Mutational analysis of a nanobody designed against a MerR-type protein

The starting design was a nanobody (VHH) modelled against a largely helical face of an HTH merR-type domain-containing protein from Alphaproteobacteria. All structures were computed, and the verdicts on binding were calculated from them rather than measured.

Target sequence: MARSRHVYTLKEVAALIGENLELIEEVTANSDNIIDGEMIHVSDGSEYGTRALTQDGVECLQDLLADIRTWDGGIRAFLVGEQCDPGMIERVMADEKKR

Starting nanobody: EVQLVESGGGLVQPGGSLTLSCAASGFTFSDFIMAWYRQAPGKKRELVAGVTTDGLPLYMDSVKGRFTISRDNAKNSVYLQMNSLRAEDTAVYYCAAIESEGEYTFRHYWGQGTLVTVSS

Here is the predicted structure of the unmutated complex.
């Protein structure tokens, strides 16, 4: 029998694990980056809805970010490759430098 | 002013148990995410467990099944029950309170820390 699963908004996740929220939003915008069933999109009346992760989804996100950080060019190269706004890239990289 | 005071640390043998407590004051406790972090010598401070304002616990993989976080909003306190302790759990444990500062930013308030040593 299935039990309900706890889910955590991206804002809660960013606060707890110490990641930049804009970075997490970009990583999770592609649903292929998170294991099937570990991310939920809630249609809550906002323009883009709310995304949330299960406990296993948080682990998946952390593993992926650690892997991206090993890439040539790291987080910056990832964001450039995703064609992110240059201003957003610099905000994320400012937080990344503090890590 | 925000104050977080941890207690309950000490020396314990592998396989043993400890309960950490954090008493909070100076803010509306029920509005904050509460968490325990730890820092071992030579390592960065890392999340151990968090509990949301709605009381939902989140655990890092290294402590799942061994540690239990809880909050008591009536007592303005958060607890960490640590069971089956291992040498690698040795660290200074910090209580944290977390609030949103803006749409994308957060502010962490930290306690002074309590030392947990797991040794034979």

Residues were numbered sequentially along each chain, not by an antibody convention. The nanobody's CDR2 lay along target His6, Tyr8 and Gln55, while CDR3 covered target Lys11, Ala14, Ala15, Leu21 and Glu22. All three CDRs and the framework converged on target Leu16, and framework Lys64 formed salt bridges with target Asp56 and Glu59. Each round mutated the running best, initially this design, and was compared with it.

1. L58D replaced a CDR2 leucine that rested against target Tyr8, Leu16 and Gln55. The modelled interface deteriorated sharply, and the mutation was discarded. No reliable pose emerged, plausibly because a carboxylate is costly to bury against aromatic and aliphatic side chains.

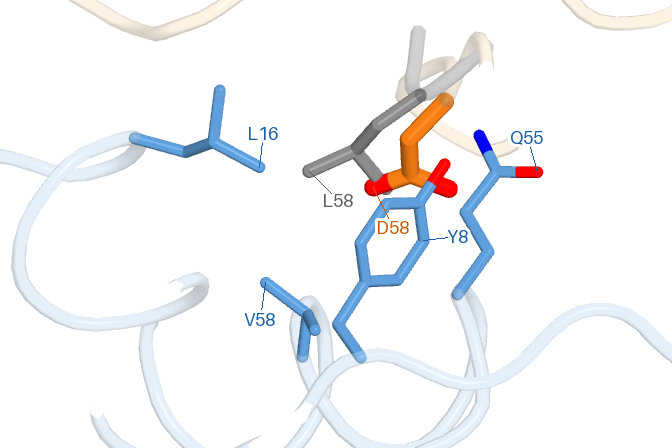
L58D is shown with the old side chain in gray, the new one in orange, and target Tyr8, Leu16, Gln55 and Val58 in blue. Here and below, any dashes link polar atoms that lie close in one sampled model; some don't hold up in repeat predictions, and the text doesn't count them.

2. L58T altered the same leucine, alongside S100Y and E103Y in CDR3. Binder Ser100 had hydrogen-bonded to target Lys11, and Glu103 had grazed target Lys11 and Leu21. The variant ranked far lower and could not be placed with confidence. Threonine may have offered too little nonpolar surface, but the three effects were inseparable.

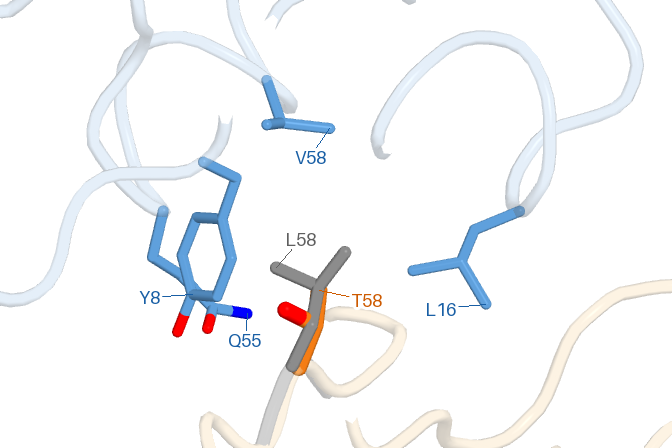
L58T is overlaid on the earlier design's pose, beside target Tyr8, Leu16, Gln55 and Val58.

3. L56S shortened a CDR2 residue that leaned on target His6. Predicted affinity was lower, so leucine stayed. Serine only brushed target His6 and Tyr8, while binder Thr52 lost its packing on Tyr8 and binder Lys64 its salt bridge to target Glu59. Nonpolar bulk here probably helped to seat the loop.

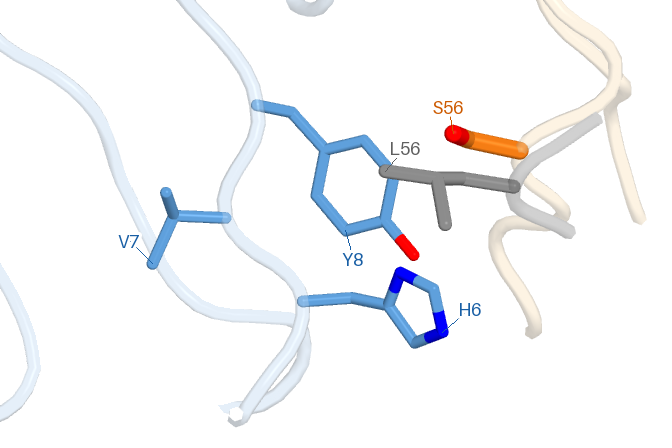
L56S appears beside target His6, Val7 and Tyr8.

4. P57F, Y104Q and F106V were introduced together. The backbone of CDR2 Pro57 had hydrogen-bonded to target Tyr8; in CDR3, Tyr104 had covered target Leu21 and Glu22, and Phe106 target Lys11, Ala14 and Ala15. The combination was predicted to impair binding severely and gave no dependable pose. Removing two aromatic rings from the target's helices was a possible cause, though no mutation was isolated.

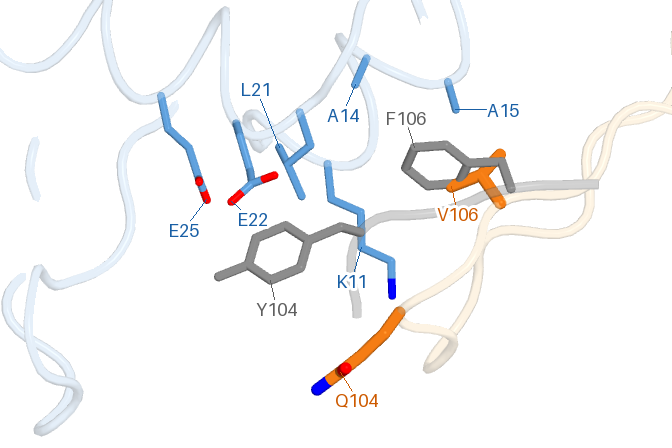
F106V and Y104Q are drawn with target Lys11, Ala14, Ala15, Leu21, Glu22 and Glu25.

5. L58M and Y59I in CDR2 accompanied G102N in CDR3. Leu58 had contacted target Tyr8, Leu16 and Gln55, the Tyr59 backbone had hydrogen-bonded to Gln55, and Gly102 had skimmed target Lys11. The modelled interface improved, and this variant became the running best. Met58 met target Tyr8, Leu16 and Val58, Ile59 kept the backbone bond, and Asn102 made no lasting contact. Binder Asp61 gained a backbone hydrogen bond to target Glu59 but approached the like-charged target Asp56, and binder Lys64 lost its salt bridges. This round alone could not assign the credit.

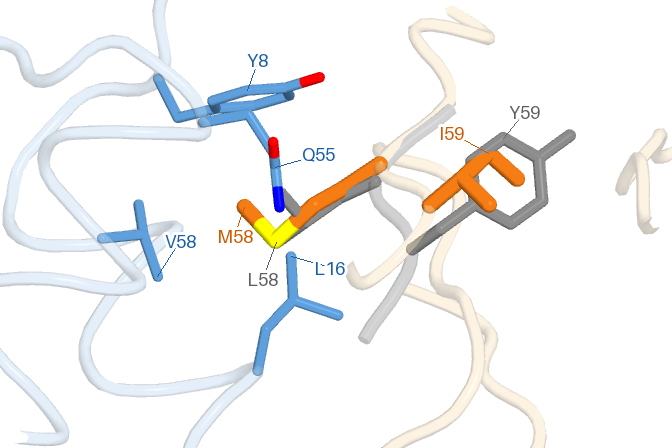
L58M and Y59I are shown against target Tyr8, Leu16, Gln55 and Val58.

6. M58W put tryptophan where methionine had touched target Tyr8, Leu16 and Val58. The variant was expected to be a much weaker binder and was dropped. No convincing pose was found, suggesting that the rigid indole was too large for the site.

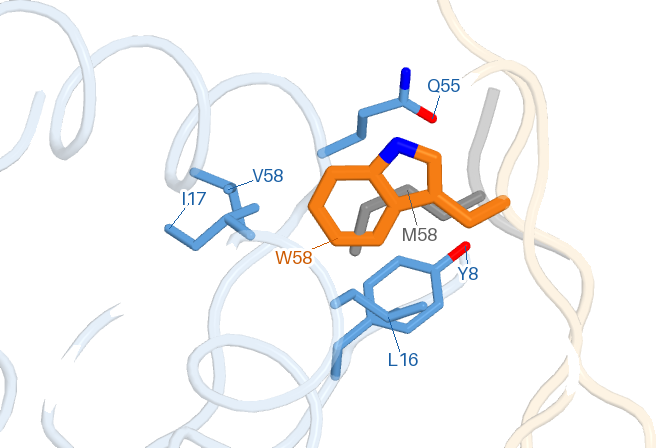
M58W is shown among target Tyr8, Leu16, Ile17, Gln55 and Val58.

7. I59Y restored the original tyrosine in place of the isoleucine whose backbone bonded to target Gln55. The reversion ranked lower, so Ile59 was retained. Tyrosine made only glancing contact with Gln55, and binder Pro57 lost its packing against target His6. The β-branched isoleucine may have held CDR2 in a more favorable shape, although tyrosine had supported the same bond in the starting design.

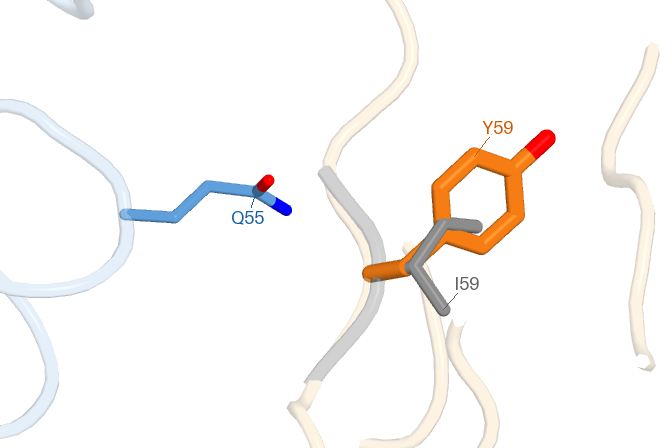
I59Y is drawn next to target Gln55.

8. P57Y replaced the CDR2 proline that lay against target His6 and made backbone hydrogen bonds to His6 and Tyr8. The mutation was predicted to impair binding and was not kept. Only the bond to Tyr8 survived, perhaps because the proline ring had both shaped the backbone and fitted against the histidine.

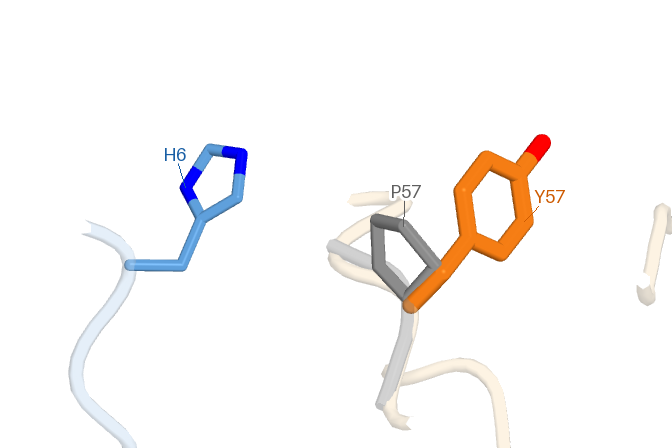
P57Y appears with target His6.

9. M58W was combined with I98L and H108F in CDR3. Met58 had contacted target Tyr8, Leu16 and Val58, Ile98 had touched target Ala15 and Leu16, and His108 had hydrogen-bonded to the Ala15 backbone. Predicted affinity was far lower, and the pose was uncertain. Phenylalanine cannot make histidine's side-chain hydrogen bonds, but M58W alone had given a similar result, leaving the other mutations' effects unknown.

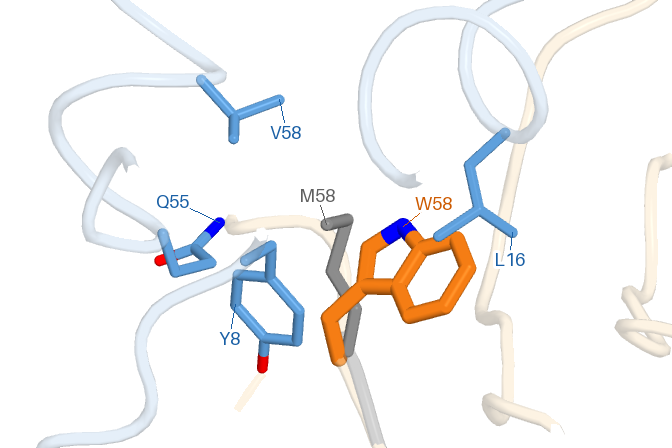
M58W is superimposed on the earlier design's pose, with target Tyr8, Leu16, Gln55 and Val58.

10. M58L returned leucine to the position where methionine met target Tyr8, Leu16 and Val58. The design ranked higher and became the running best, carrying Ile59 and Asn102 forward. Leu58 packed against target Tyr8 and Gln55, while binder Ile98 lost its packing on Leu16. These contacts did not explain the gain, though leucine's lower flexibility may have contributed. L58M therefore seemed not to have driven the improvement in round 5.

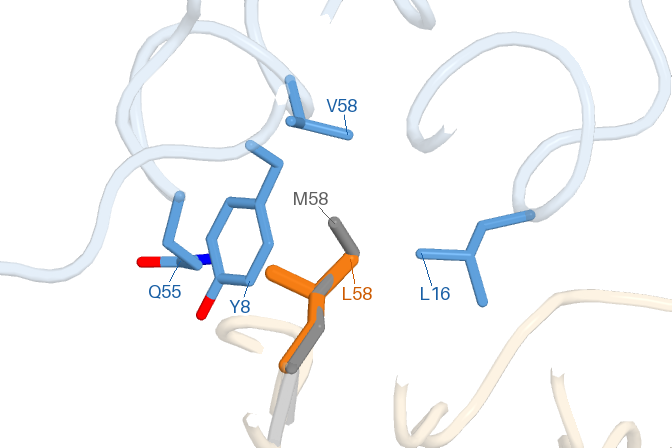
M58L is shown beside target Tyr8, Leu16, Gln55 and Val58.

11. L58Y exchanged that leucine, in contact with target Tyr8 and Gln55, for tyrosine. The modelled interface deteriorated greatly, and leucine was kept. Tyrosine additionally reached target Leu16 and Val58, but binder Asp61 lost its backbone hydrogen bond to target Glu59. The ring may have made room for itself by displacing the neighboring framework.

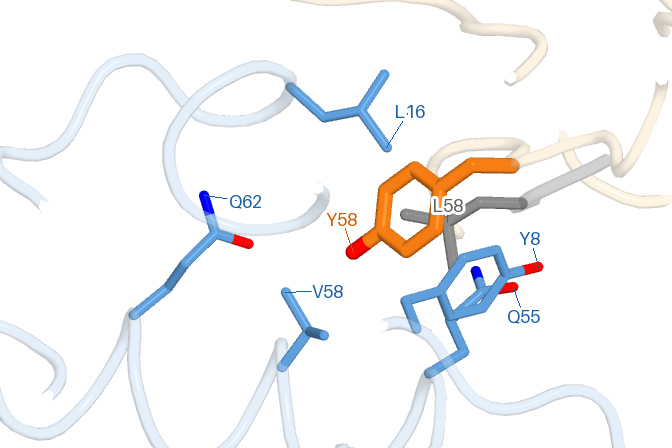
L58Y is drawn among target Tyr8, Leu16, Gln55, Val58 and Gln62.

12. L56I substituted an isomer for the CDR2 leucine lying on target His6 and Tyr8. Predicted affinity was about the same, and the running best stood. Isoleucine packed against His6 alone, while binder Ile98 regained target Leu16. Set beside round 3, this suggested that nonpolar bulk mattered more here than exact branching.

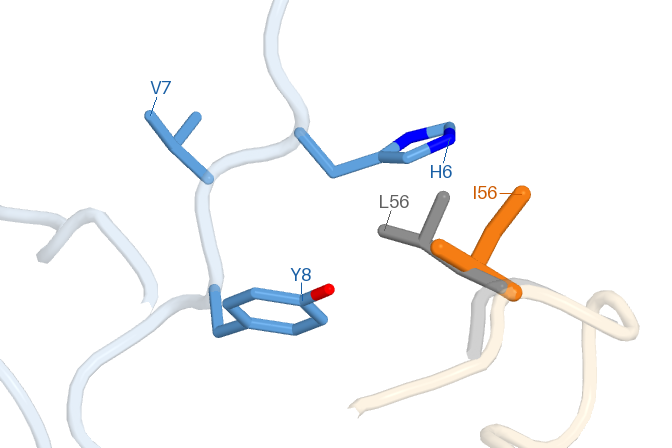
L56I is shown with target His6, Val7 and Tyr8.

13. I59Q in CDR2 was joined by E103L and T105R in CDR3. Ile59 had bonded through its backbone to target Gln55, Glu103 had brushed target Leu21, and Thr105 had rested on target Asp95. The variant ranked far lower and was set aside. Gln59 kept the bond and Leu103 remained peripheral, but Arg105 lay near target Lys98. Binder Tyr104 lost its backbone hydrogen bond with Leu21, although binder Ile98 and Ser100 regained contacts with target Leu16 and Lys11, respectively. Charge repulsion and the loss of isoleucine were both plausible causes.

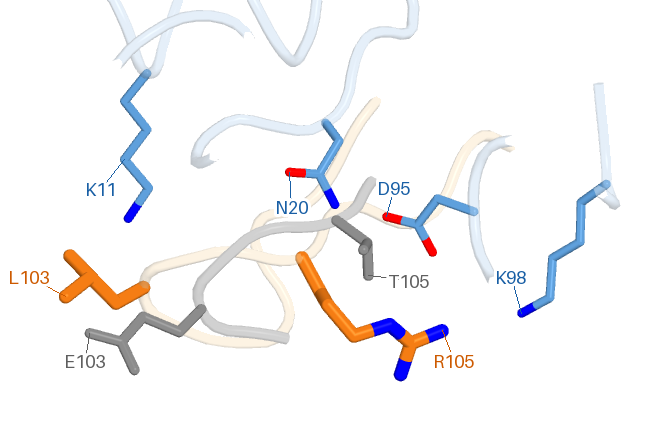
T105R and E103L appear with target Lys11, Asn20, Asp95 and Lys98.

14. I33M lengthened a CDR1 side chain that touched target Glu12 and Leu16. The ranking was essentially unchanged, and the mutation was not adopted. Methionine also reached target Ala15, binder Leu47 shifted from target Leu16 to Ile17, and binder Ile98 regained Leu16. The site apparently accommodated either hydrophobic residue.

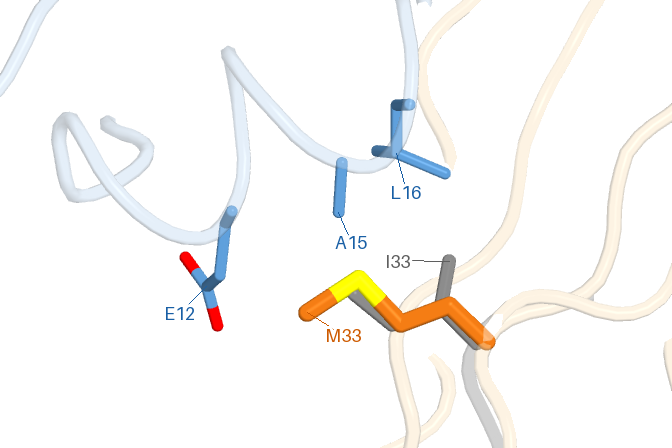
I33M is drawn against target Glu12, Ala15 and Leu16.

15. L58R placed arginine where leucine contacted target Tyr8 and Gln55. A far weaker binder was expected, and the running best was unchanged. The complex had no well-defined pose, probably because a long, charged side chain suited this largely nonpolar patch poorly.

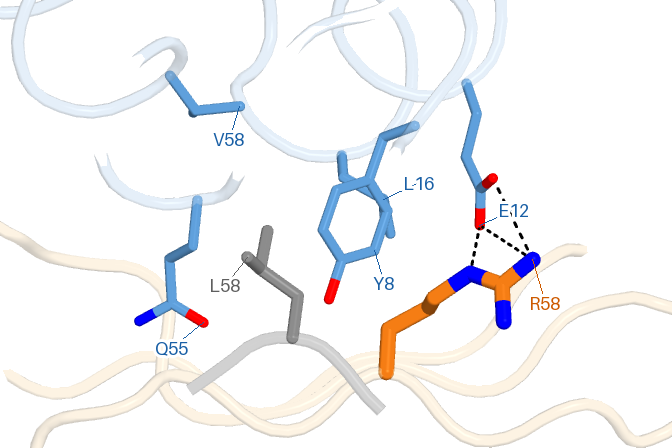
L58R is shown near target Tyr8, Glu12, Leu16, Gln55 and Val58.

16. L58V came with I98F and Y104D in CDR3. Leu58 had touched target Tyr8 and Gln55, and Ile98 target Ala15; Tyr104 had covered target Leu21 and Glu22, bonding backbone to backbone with Leu21. Together they were predicted to impair binding greatly, and no trustworthy pose resulted. Lost packing, crowding at Ala15 and repulsion from Glu22 were all possible, but could not be distinguished.

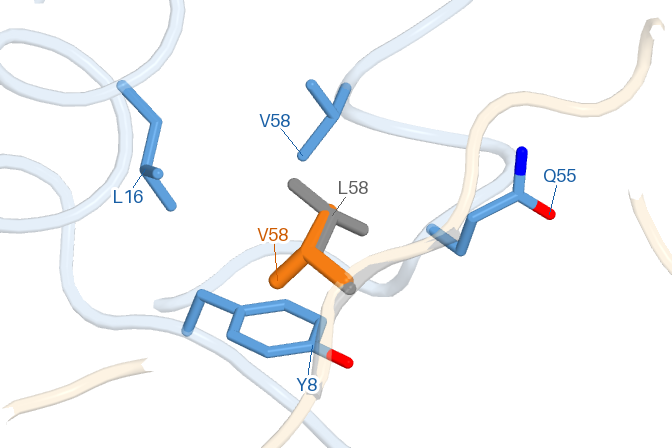
L58V is laid onto the earlier design's pose, beside target Tyr8, Leu16, Gln55 and Val58.

17. N102G reverted a CDR3 residue that had no persistent target contact. The variant ranked about level with the running best, so Asn102 remained. Glycine likewise found no steady partner. Together with rounds 7 and 10, this pointed to Y59I as the useful mutation of round 5.

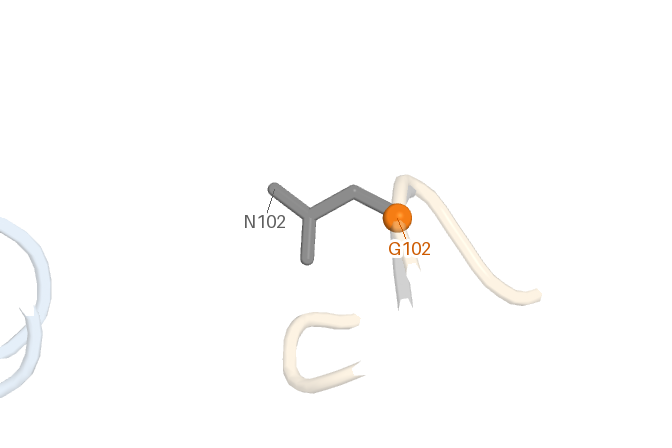
N102G is shown with no target residue close enough to be drawn.

18. L58F introduced phenylalanine in place of the leucine against target Tyr8 and Gln55. Predicted affinity was much lower, and the mutation was rejected. Like tyrosine, it added contacts with target Leu16 and Val58, so the ring's bulk or shape, rather than a hydroxyl, was the likely difficulty.

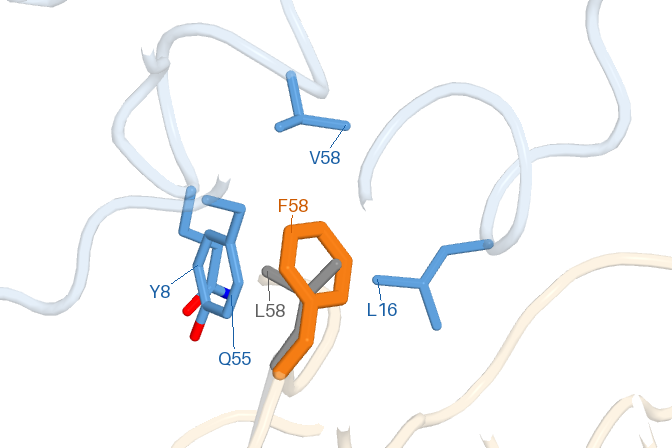
L58F appears among target Tyr8, Leu16, Gln55 and Val58.

The best design overall came from round 10. It differed from the start only by Y59I and G102N, yet ranked far higher, with an interface predicted at moderate confidence.

Final nanobody: EVQLVESGGGLVQPGGSLTLSCAASGFTFSDFIMAWYRQAPGKKRELVAGVTTDGLPLIMDSVKGRFTISRDNAKNSVYLQMNSLRAEDTAVYYCAAIESENEYTFRHYWGQGTLVTVSS

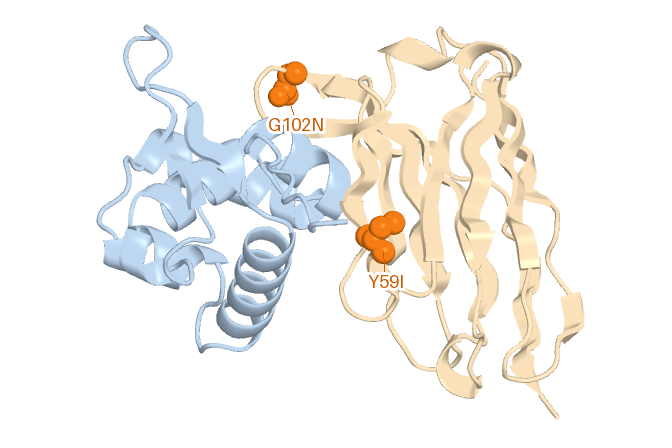
The final complex is shown with the target in pale blue, the binder in pale orange, and the changed side chains, Ile59 and Asn102, as orange spheres.

The predictions favored a binder whose CDR2 fitted closely along target His6, Tyr8 and Gln55. That meant leucine or isoleucine at binder position 56, proline at 57, leucine at 58 and isoleucine at 59, the last contacting the target through its backbone. Position 58 called for a medium-sized aliphatic side chain: methionine was second to leucine, whereas charged and aromatic residues were strongly disfavored, even when they touched more of the target. Serine at 56 and tyrosine at 57 or 59 also ranked lower.

Elsewhere, the favored interface covered target Leu16 with binder Leu47 and isoleucine or methionine at 33, and laid binder Ile98 and the aromatic Tyr104 and Phe106 over the helices bearing target Ala15 and Leu21. Binder Tyr37 and His108 hydrogen-bonded to the target backbone, while position 102 accepted glycine or asparagine. Shortening Leu58 to valine or threonine, removing those CDR3 aromatics, or placing a positive charge near target Lys98 appeared best avoided, although each was tested only alongside other mutations.